# Interface replacements in a nanobody against a pyridoxamine 5'-phosphate oxidase domain protein

The target was a pyridoxamine 5'-phosphate oxidase N-terminal domain-containing protein from Actinomycetes, possibly a single domain of it.

Target sequence: MGPVTTEFDRVSSAKYVLLTTFRKDGTPVATPLWAAADGDRLLMWTVTDSYKVKRIRRNPEVTVAACDARGKPKGPEVPARAVILDAADTDHTRDVIARKYGILGWLTMKGSLLRRGKTGTIGLAVTADDRRG

Starting nanobody (VHH): EVQLVESGGGLVQPGGSLTLSCAASGFTISIYYMAWYRQAPGKKRELVAGIDIFGDTRYADSVKGRFTISRDNAKNSVYLQMNSLRAEDTAVYYCAAGDVPDFDDYGEADYWGQGTLVTVSS

Predicted structure:
């Protein structure tokens, strides 16, 4: 088990995860998100029409770190790759996230679906990028 | 349908205190991520403080230890207690809400108030 995989597992168990995406000029943009482990991947839930999703479509290379509610990192950034999920996997992501965050998480998901519809939010799957030497 | 109305801004001396209020209507704040942002002249809007549905709070480093965000679900209101105010805290302060907990420093919240001006001057 390599160091990247070990740190990724630690990030995957955190209550909040700091996702860093990059602008075209390389400027990092960090966003604390709800995230939940699902096998070897970390699932995240976000607004479909957001700048972070646009950045991932252009550049799927990201970093993740465990963070507190304030967005302050609680460990090293781990290189990772993000994939924007289809409708079925986005539905699965909502279920996994709702289970992690309890009744309030479930209510948030249901409220969002009523106000935005199924396409107003989208799932992300994030996996460790251990190709880095 | 959704409205956020800020109040409590004004002129205050350095070192002083001020409490901002945000009254929400058209939705129940208990299942929303609520936040305060600010925008100083010539600067981009920045996150000041946020509170999620679990009551976990976050603060910009520049205000940590001086500002406190809180909410009162019964009054459907959010507050920002500002202590030890400095000249650099001068800005228009905005209440914001989102039903997806993914706010970032660039203000991707779904709902915004009109703002309330805070001026810190001697």
């Amino acid at each position: 088990m390599g160091p990247v995989t070990t740190e990724f597992d630690r990030v995957s168990s955190a209550k909040y995860v700091l996702l860093t995406t990059f602008r075209k000029d390389g400027t990092p943009v960090a966003t604390p998100l709800w995230a939940a482990a699902d096998g070897d991947r970390l699932l995240m839930w976000t607004v479909t029409d957001s700048y972070k999703v646009k950045r991932i479509r252009r550049n799927p290379e990201v970093t993740v770190a465990a963070c507190d509610a304030r967005g302050k990192p609680k460990g090293p950034e781990v290189p990772a790759r993000a994939v924007i999920l289809d409708a079925a996997d986005t539905d699965h992501t909502r279920d996994v996230i709702a289970r992690k965050y309890g009744i309030l998480g479930w209510l948030t998901m249901k409220g969002s679906l009523l106000r935005r519809g199924k396409t107003g939010t989208i799932g992300l799957a994030v996996t460790a990028d251990d190709r880095r030497g | 349908e959704v409205q956020l109305v800020e109040s409590g801004g004004g002129l205050v001396q350095p070192g002083g205190s001020l409490t901002l209020s945000c009254a929400a209507s058209g939705f129940t704040i208990s299942i929303y991520y609520m936040a305060w942002y600010r925008q100083a002249p010539g600067k981009k809007r920045e996150l000041v403080a946020g509170i999620d549905i679990f009551g976990d709070t976050r603060y910009a480093d520049s205000v940590k230890g001086r500002f406190t965000i809180s909410r009162d679900n019964a009054k459907n209101s959010v507050y920002l207690q500002m202590n030890s105010l400095r000249a650099e805290d001068t800005a228009v302060y905005y209440c914001a809400a989102g039903d997806v907990p993914d706010f970032d420093d660039y203000g991707e919240a779904d709902y915004w108030g009109q703002g309330t001006l805070v001026t810190v001057s001697s």

The target's site combined nonpolar surface around W34, W45, V47 and L104 with the basic residues K15, K52, R115 and R116. Structures and outcomes were computed rather than measured, so every binding effect is a prediction.

Each trial modified the incumbent, the best design so far, and only improvements were carried forward. Numbering is sequential along each chain, not an antibody scheme, and residues are the binder's unless labelled as the target's.

## Trial 1: I31L, Y32V, D56R

I31 grazed target L107 and T108, Y32 hydrogen-bonded to target R115, and D56 engaged target K15, Y16 and A69. Next to the incumbent, the variant was predicted to bind far worse. No reliable pose emerged; arginine beside target K15 may have turned attraction into repulsion.

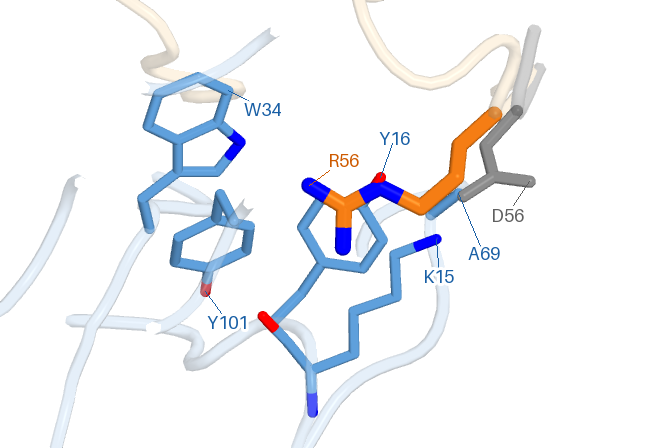
D56R overlaid on the earlier pose near target K15 and Y16 (old side chain gray, new orange, target blue). The close-ups each come from a single predicted structure, whose polar contacts are dashed; some don't hold up in repeat predictions, and the text doesn't count them.

## Trial 2: S30L, G98I

Neither S30 nor G98 touched the target steadily. This form was predicted to grip about as tightly as the incumbent. L30 reached target L104 without evident benefit, while I98 found no lasting partner.

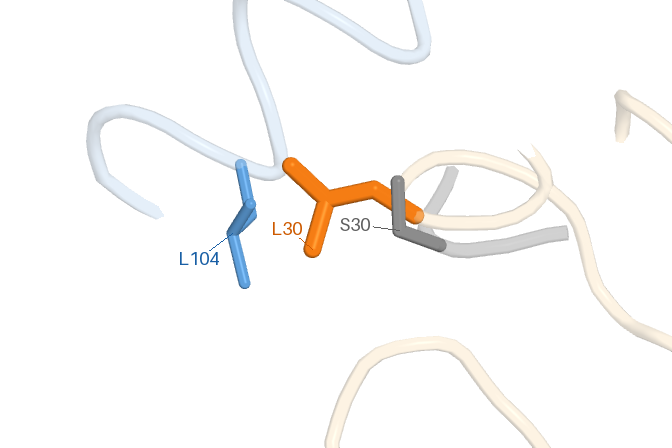
S30L beside target L104.

## Trial 3: D56T, D102R

D56 paired with target K15, while D102 paired with target K52 and hydrogen-bonded to target T46 and V47. The modelled variant looked like a worse binder than the incumbent. Its placement was uncertain, plausibly because both lysines lost acidic partners.

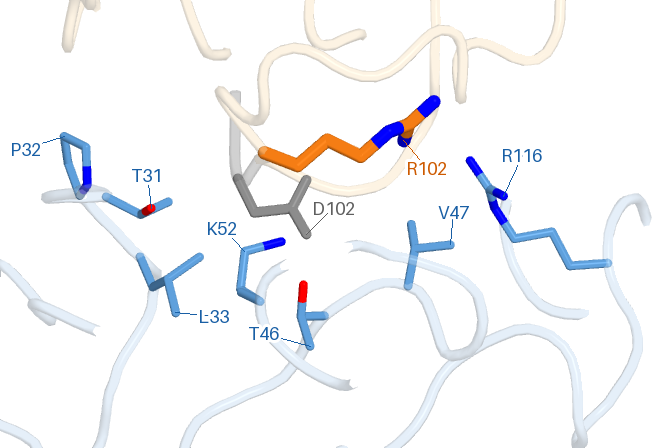
D102R near target T46, V47 and K52.

## Trial 4: I53N, R58D

I53 lay against target W34 and L104, and R58 against target P32 and R70. Predicted binding was worse than the incumbent's. No dependable pose resulted, though polar asparagine probably suited the nonpolar patch poorly.

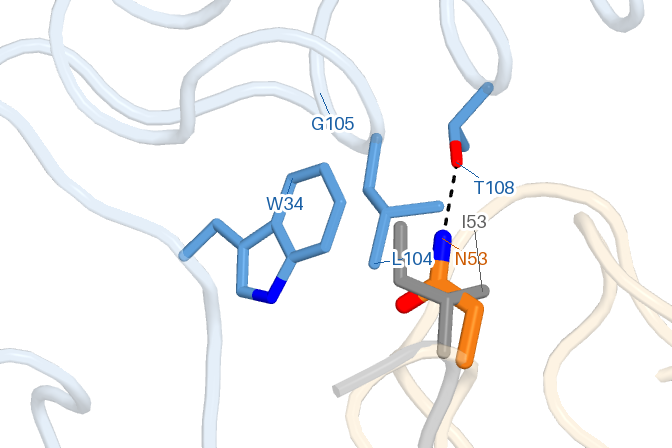
I53N near target W34 and L104.

## Trial 5: F54Y, D56R, R58H, D102E

F54 contacted target W34, Y101 and L104, R58 met target P32 and R70, and both aspartates paired with target lysines. This form was expected to grip far less tightly. It could not be placed reliably; charge reversal at position 56 was one of several possible causes.

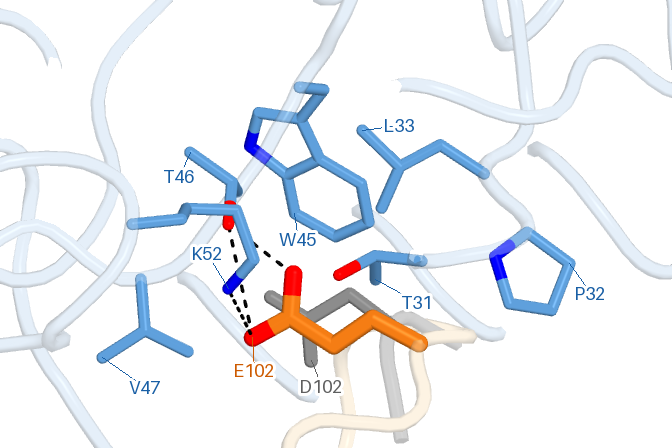
D102E near target T46 and K52.

## Trial 6: V100L, P101V, Y106W

V100 and P101 nestled around target W45, and Y106 touched target R23 and V29. In the model, the variant looked like a worse binder. Its contacts were unresolved, but leucine may have fitted poorly along the target strand.

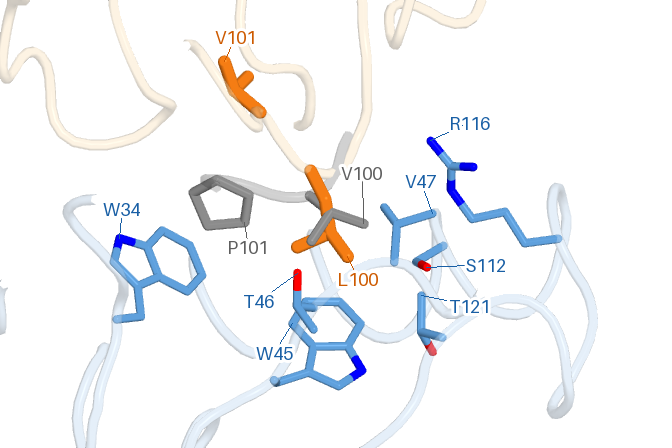
V100L and P101V near target W34 and W45.

## Trial 7: F54M, V100I, Y106A, D110W

F54 and V100 covered nonpolar surface, Y106 hydrogen-bonded to target R23, and D110 paired with target R116. Against the incumbent, computed binding was worse. Without a trustworthy pose, lost aromatic packing and lost charge pairing both remained plausible explanations.

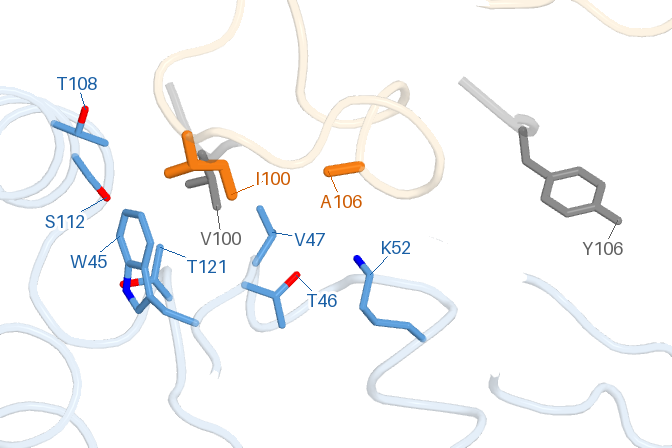
V100I and Y106A with target W45, V47 and K52.

## Trial 8: R58Y, P101V

R58 rested on target P32 and R70, and P101 on target W34 and W45. The predicted grip was about unchanged. Y58 met target A69 and R70, and V101 met target W45 and T46, suggesting that both positions tolerated alternative packing.

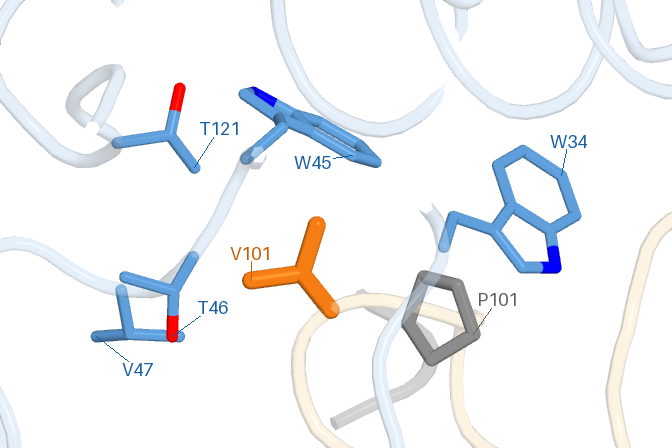
P101V near target W34, W45 and T46.

## Trial 9: Y32D, T57R, D102L

Y32 hydrogen-bonded to target R115, T57 brushed target A69 and R70, and D102 engaged target T46, V47 and K52. The modelled variant looked like a worse binder. Its pose was uncertain, but leucine's inability to reproduce the polar bonds of D102 may have contributed.

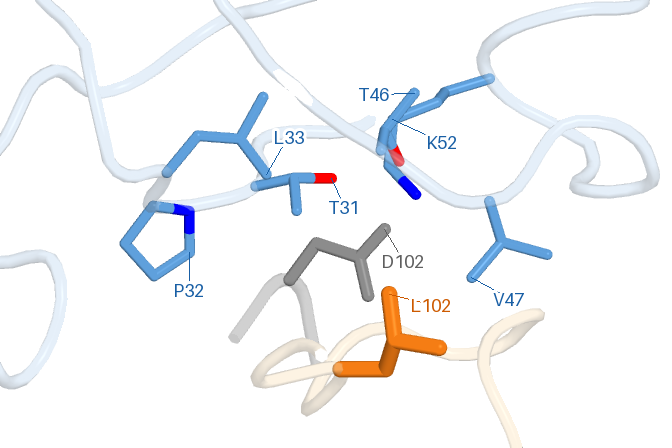
D102L near target T46 and K52.

## Trial 10: D56G, V100I

D56 engaged target K15 and Y16, while V100 lay along target W45, T46 and V47. Compared with the incumbent, the variant was predicted to bind worse. No clear pose distinguished a lost salt bridge from crowding by isoleucine.

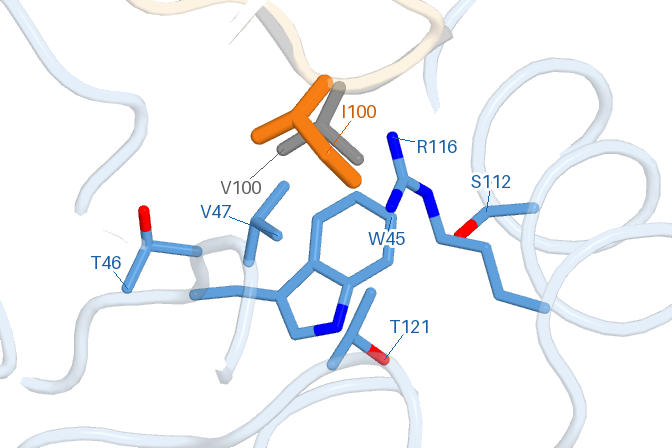
V100I near target W45, T46 and V47.

## Trial 11: D99Q, D105E

D99 touched target S112 and formed salt bridges with target R115 and R116; D105 had no steady partner. This form was predicted to grip more tightly and became the incumbent. Q99 contacted target G111 and hydrogen-bonded to the backbone of target S112, while E105 paired with target R55. Both side chains were one carbon longer, and their added reach may have outweighed the lost salt bridges.

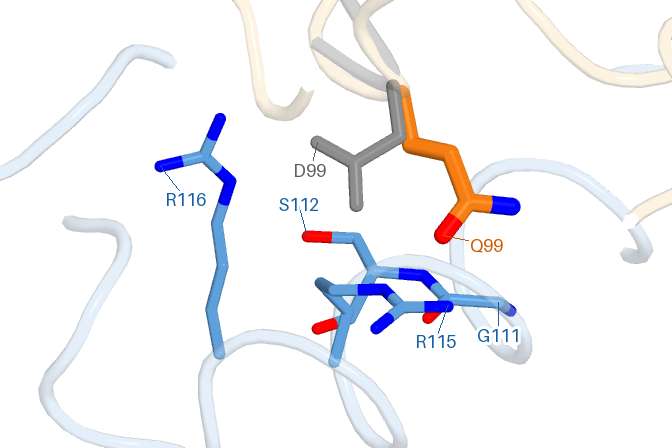
D99Q near target G111, S112, R115 and R116.

## Trial 12: Y33H, Q99D

Y33 hydrogen-bonded to target W34, and Q99 to the backbone of target S112. The computed variant looked like a worse binder than the incumbent. H33 leaned on target W34, and D99 regained its arginine partners. Those salt bridges apparently did not compensate for the surrendered hydrogen bonds, although neither replacement was isolated.

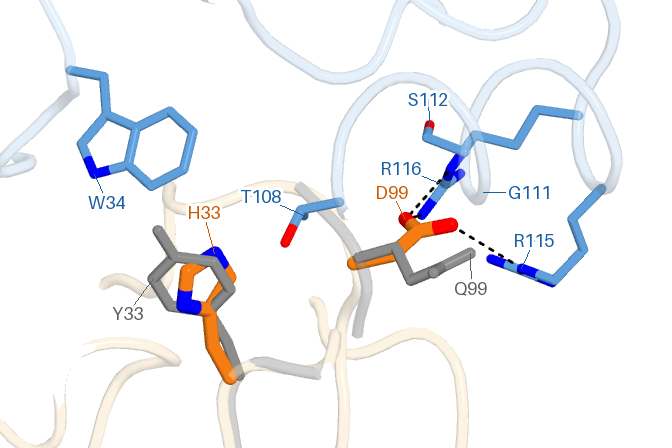
Q99D and Y33H with target W34, S112, R115 and R116.

## Trial 13: S30L, Y33H, G98N, E108L

S30 and G98 lacked steady contacts, Y33 hydrogen-bonded to target W34, and E108 lay on target V47 and S50. The variant was predicted to bind better than the incumbent and replaced it. L30 met target L104, H33 stayed against target W34, N98 hydrogen-bonded to target R116, and L108 kept the glutamate's contacts. The new bond and a nonpolar partner for target V47 may have helped, but credit could not be apportioned.

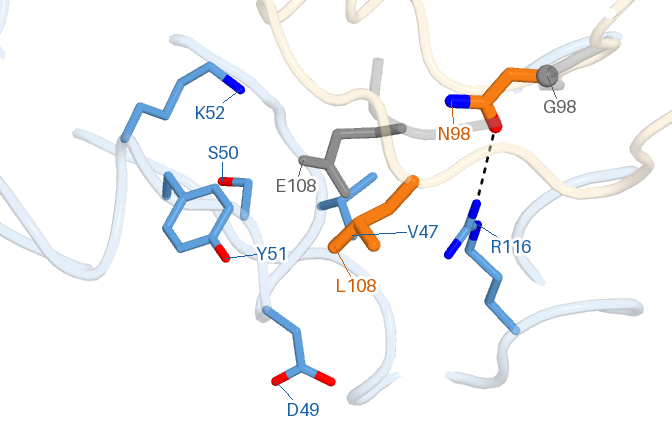
E108L and G98N near target V47, S50 and R116.

## Trial 14: Y32A, E105D

Y32 lay against and hydrogen-bonded to target R115, while E105 paired with target R23 and R55. This form was expected to grip less tightly. Neither shorter side chain held a steady contact, and N98, D110 and Y111 lost bonds to target arginines, suggesting that reach mattered.

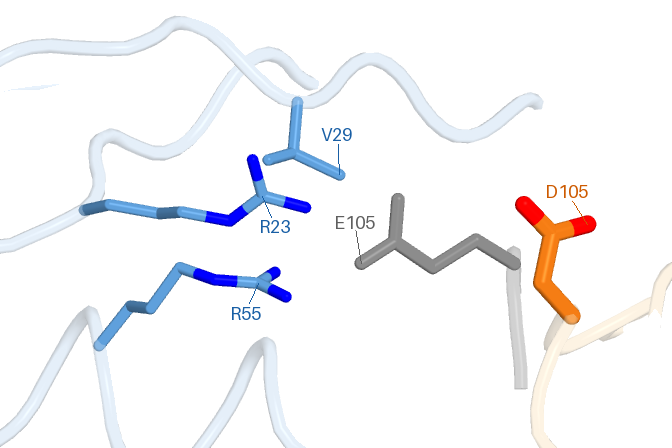
E105D with target R23, V29 and R55.

## Trial 15: H33P, D102L, D110S

H33 touched target W34, D102 engaged target T46 and K52, and D110 paired with target R115 and R116. The modelled variant looked like a far worse binder. It had no reliable pose; removing two acids probably cost salt bridges, and proline may have distorted CDR1.

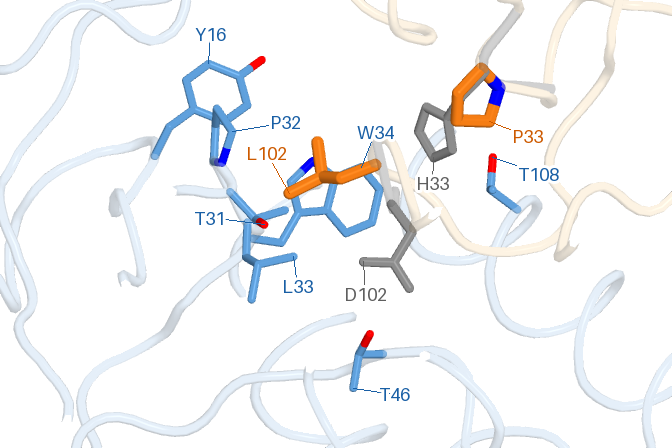
D102L and H33P overlaid on the earlier pose near target W34 and T46.

## Trial 16: Y32F, F103L, A109L

Y32 met target R115 through packing and a hydrogen bond, F103 had no steady contact, and A109 grazed target R116. Predicted binding was better, and the variant became the incumbent. F32 remained against target R115, suggesting that the hydroxyl was dispensable, while neither leucine added contacts. Elsewhere, D52 gained a salt bridge to target K15 and D56 lost its hydrogen bond to target Y16. The contacts did not clearly explain the improvement.

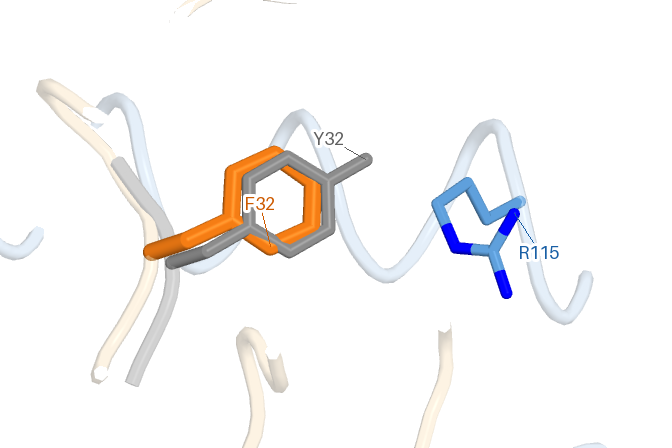
Y32F beside target R115.

## Trial 17: I29V, E105D, L108G

I29 had no steady contact, E105 now engaged target S50, Y51 and K52, and L108 covered target V47 and S50. This form was predicted to grip far less tightly. V29 stayed uninvolved and D105 preserved the glutamate's contacts, but G108 kept only its backbone bond to target R116. Lost packing and added flexibility at position 108 seemed the likeliest causes.

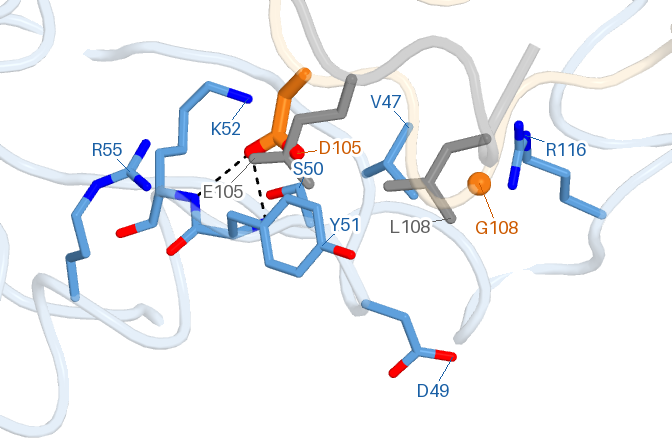
E105D and L108G near target V47, S50, Y51 and K52.

## Trial 18: F32Q, D52N, F54L

F32 rested on target R115, D52 bonded to target K15 and Y16, and F54 contacted target K15, Y101 and L104. In the model, the variant looked like a far worse binder. Its placement was unresolved, perhaps because two aromatic rings and a charge disappeared together.

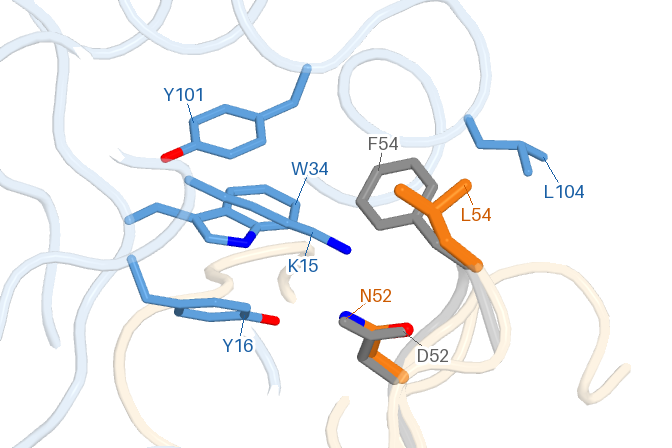
F54L and D52N overlaid on the earlier pose near target K15, Y16 and Y101.

## The resulting design

The best design came from trial 16 and was predicted to bind far better than the start. It carried S30L, Y32F, Y33H, G98N, D99Q, F103L, D105E, E108L and A109L.

Final sequence: EVQLVESGGGLVQPGGSLTLSCAASGFTILIFHMAWYRQAPGKKRELVAGIDIFGDTRYADSVKGRFTISRDNAKNSVYLQMNSLRAEDTAVYYCAANQVPDLDEYGLLDYWGQGTLVTVSS

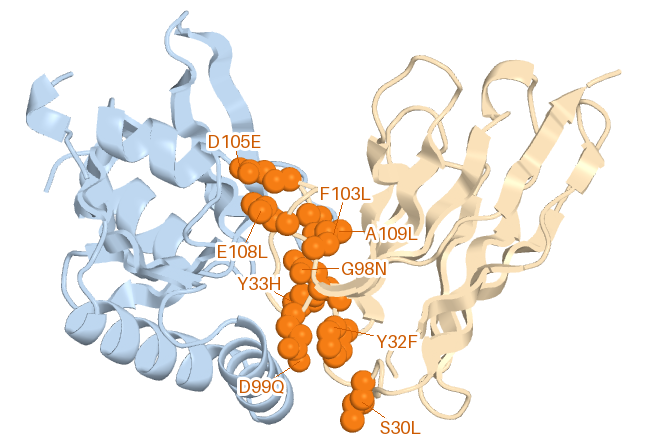
The final complex, with the target pale blue, the binder pale orange and changed side chains as orange spheres.

## What the target wanted from a binder

The predictions favored acids facing the target's basic residues: D52 and D56 at target K15; D102, D104 and E105 at target K52; and D110 at target R115 and R116. Neutral, hydrogen-bonding amides suited positions 98 and 99.

They also favored nonpolar packing, with I53 and F54 around target L104, compact V100 and P101 on target W45, L108 on target V47, and an aromatic ring at position 32 against target R115.

Designs fared worse in prediction when they replaced D52, D56, D102, D110 or F54, enlarged V100, made position 53 polar, removed the ring at 32 or put glycine at 108. Because replacements were always tested together, these are likely changes to avoid rather than established single-residue effects.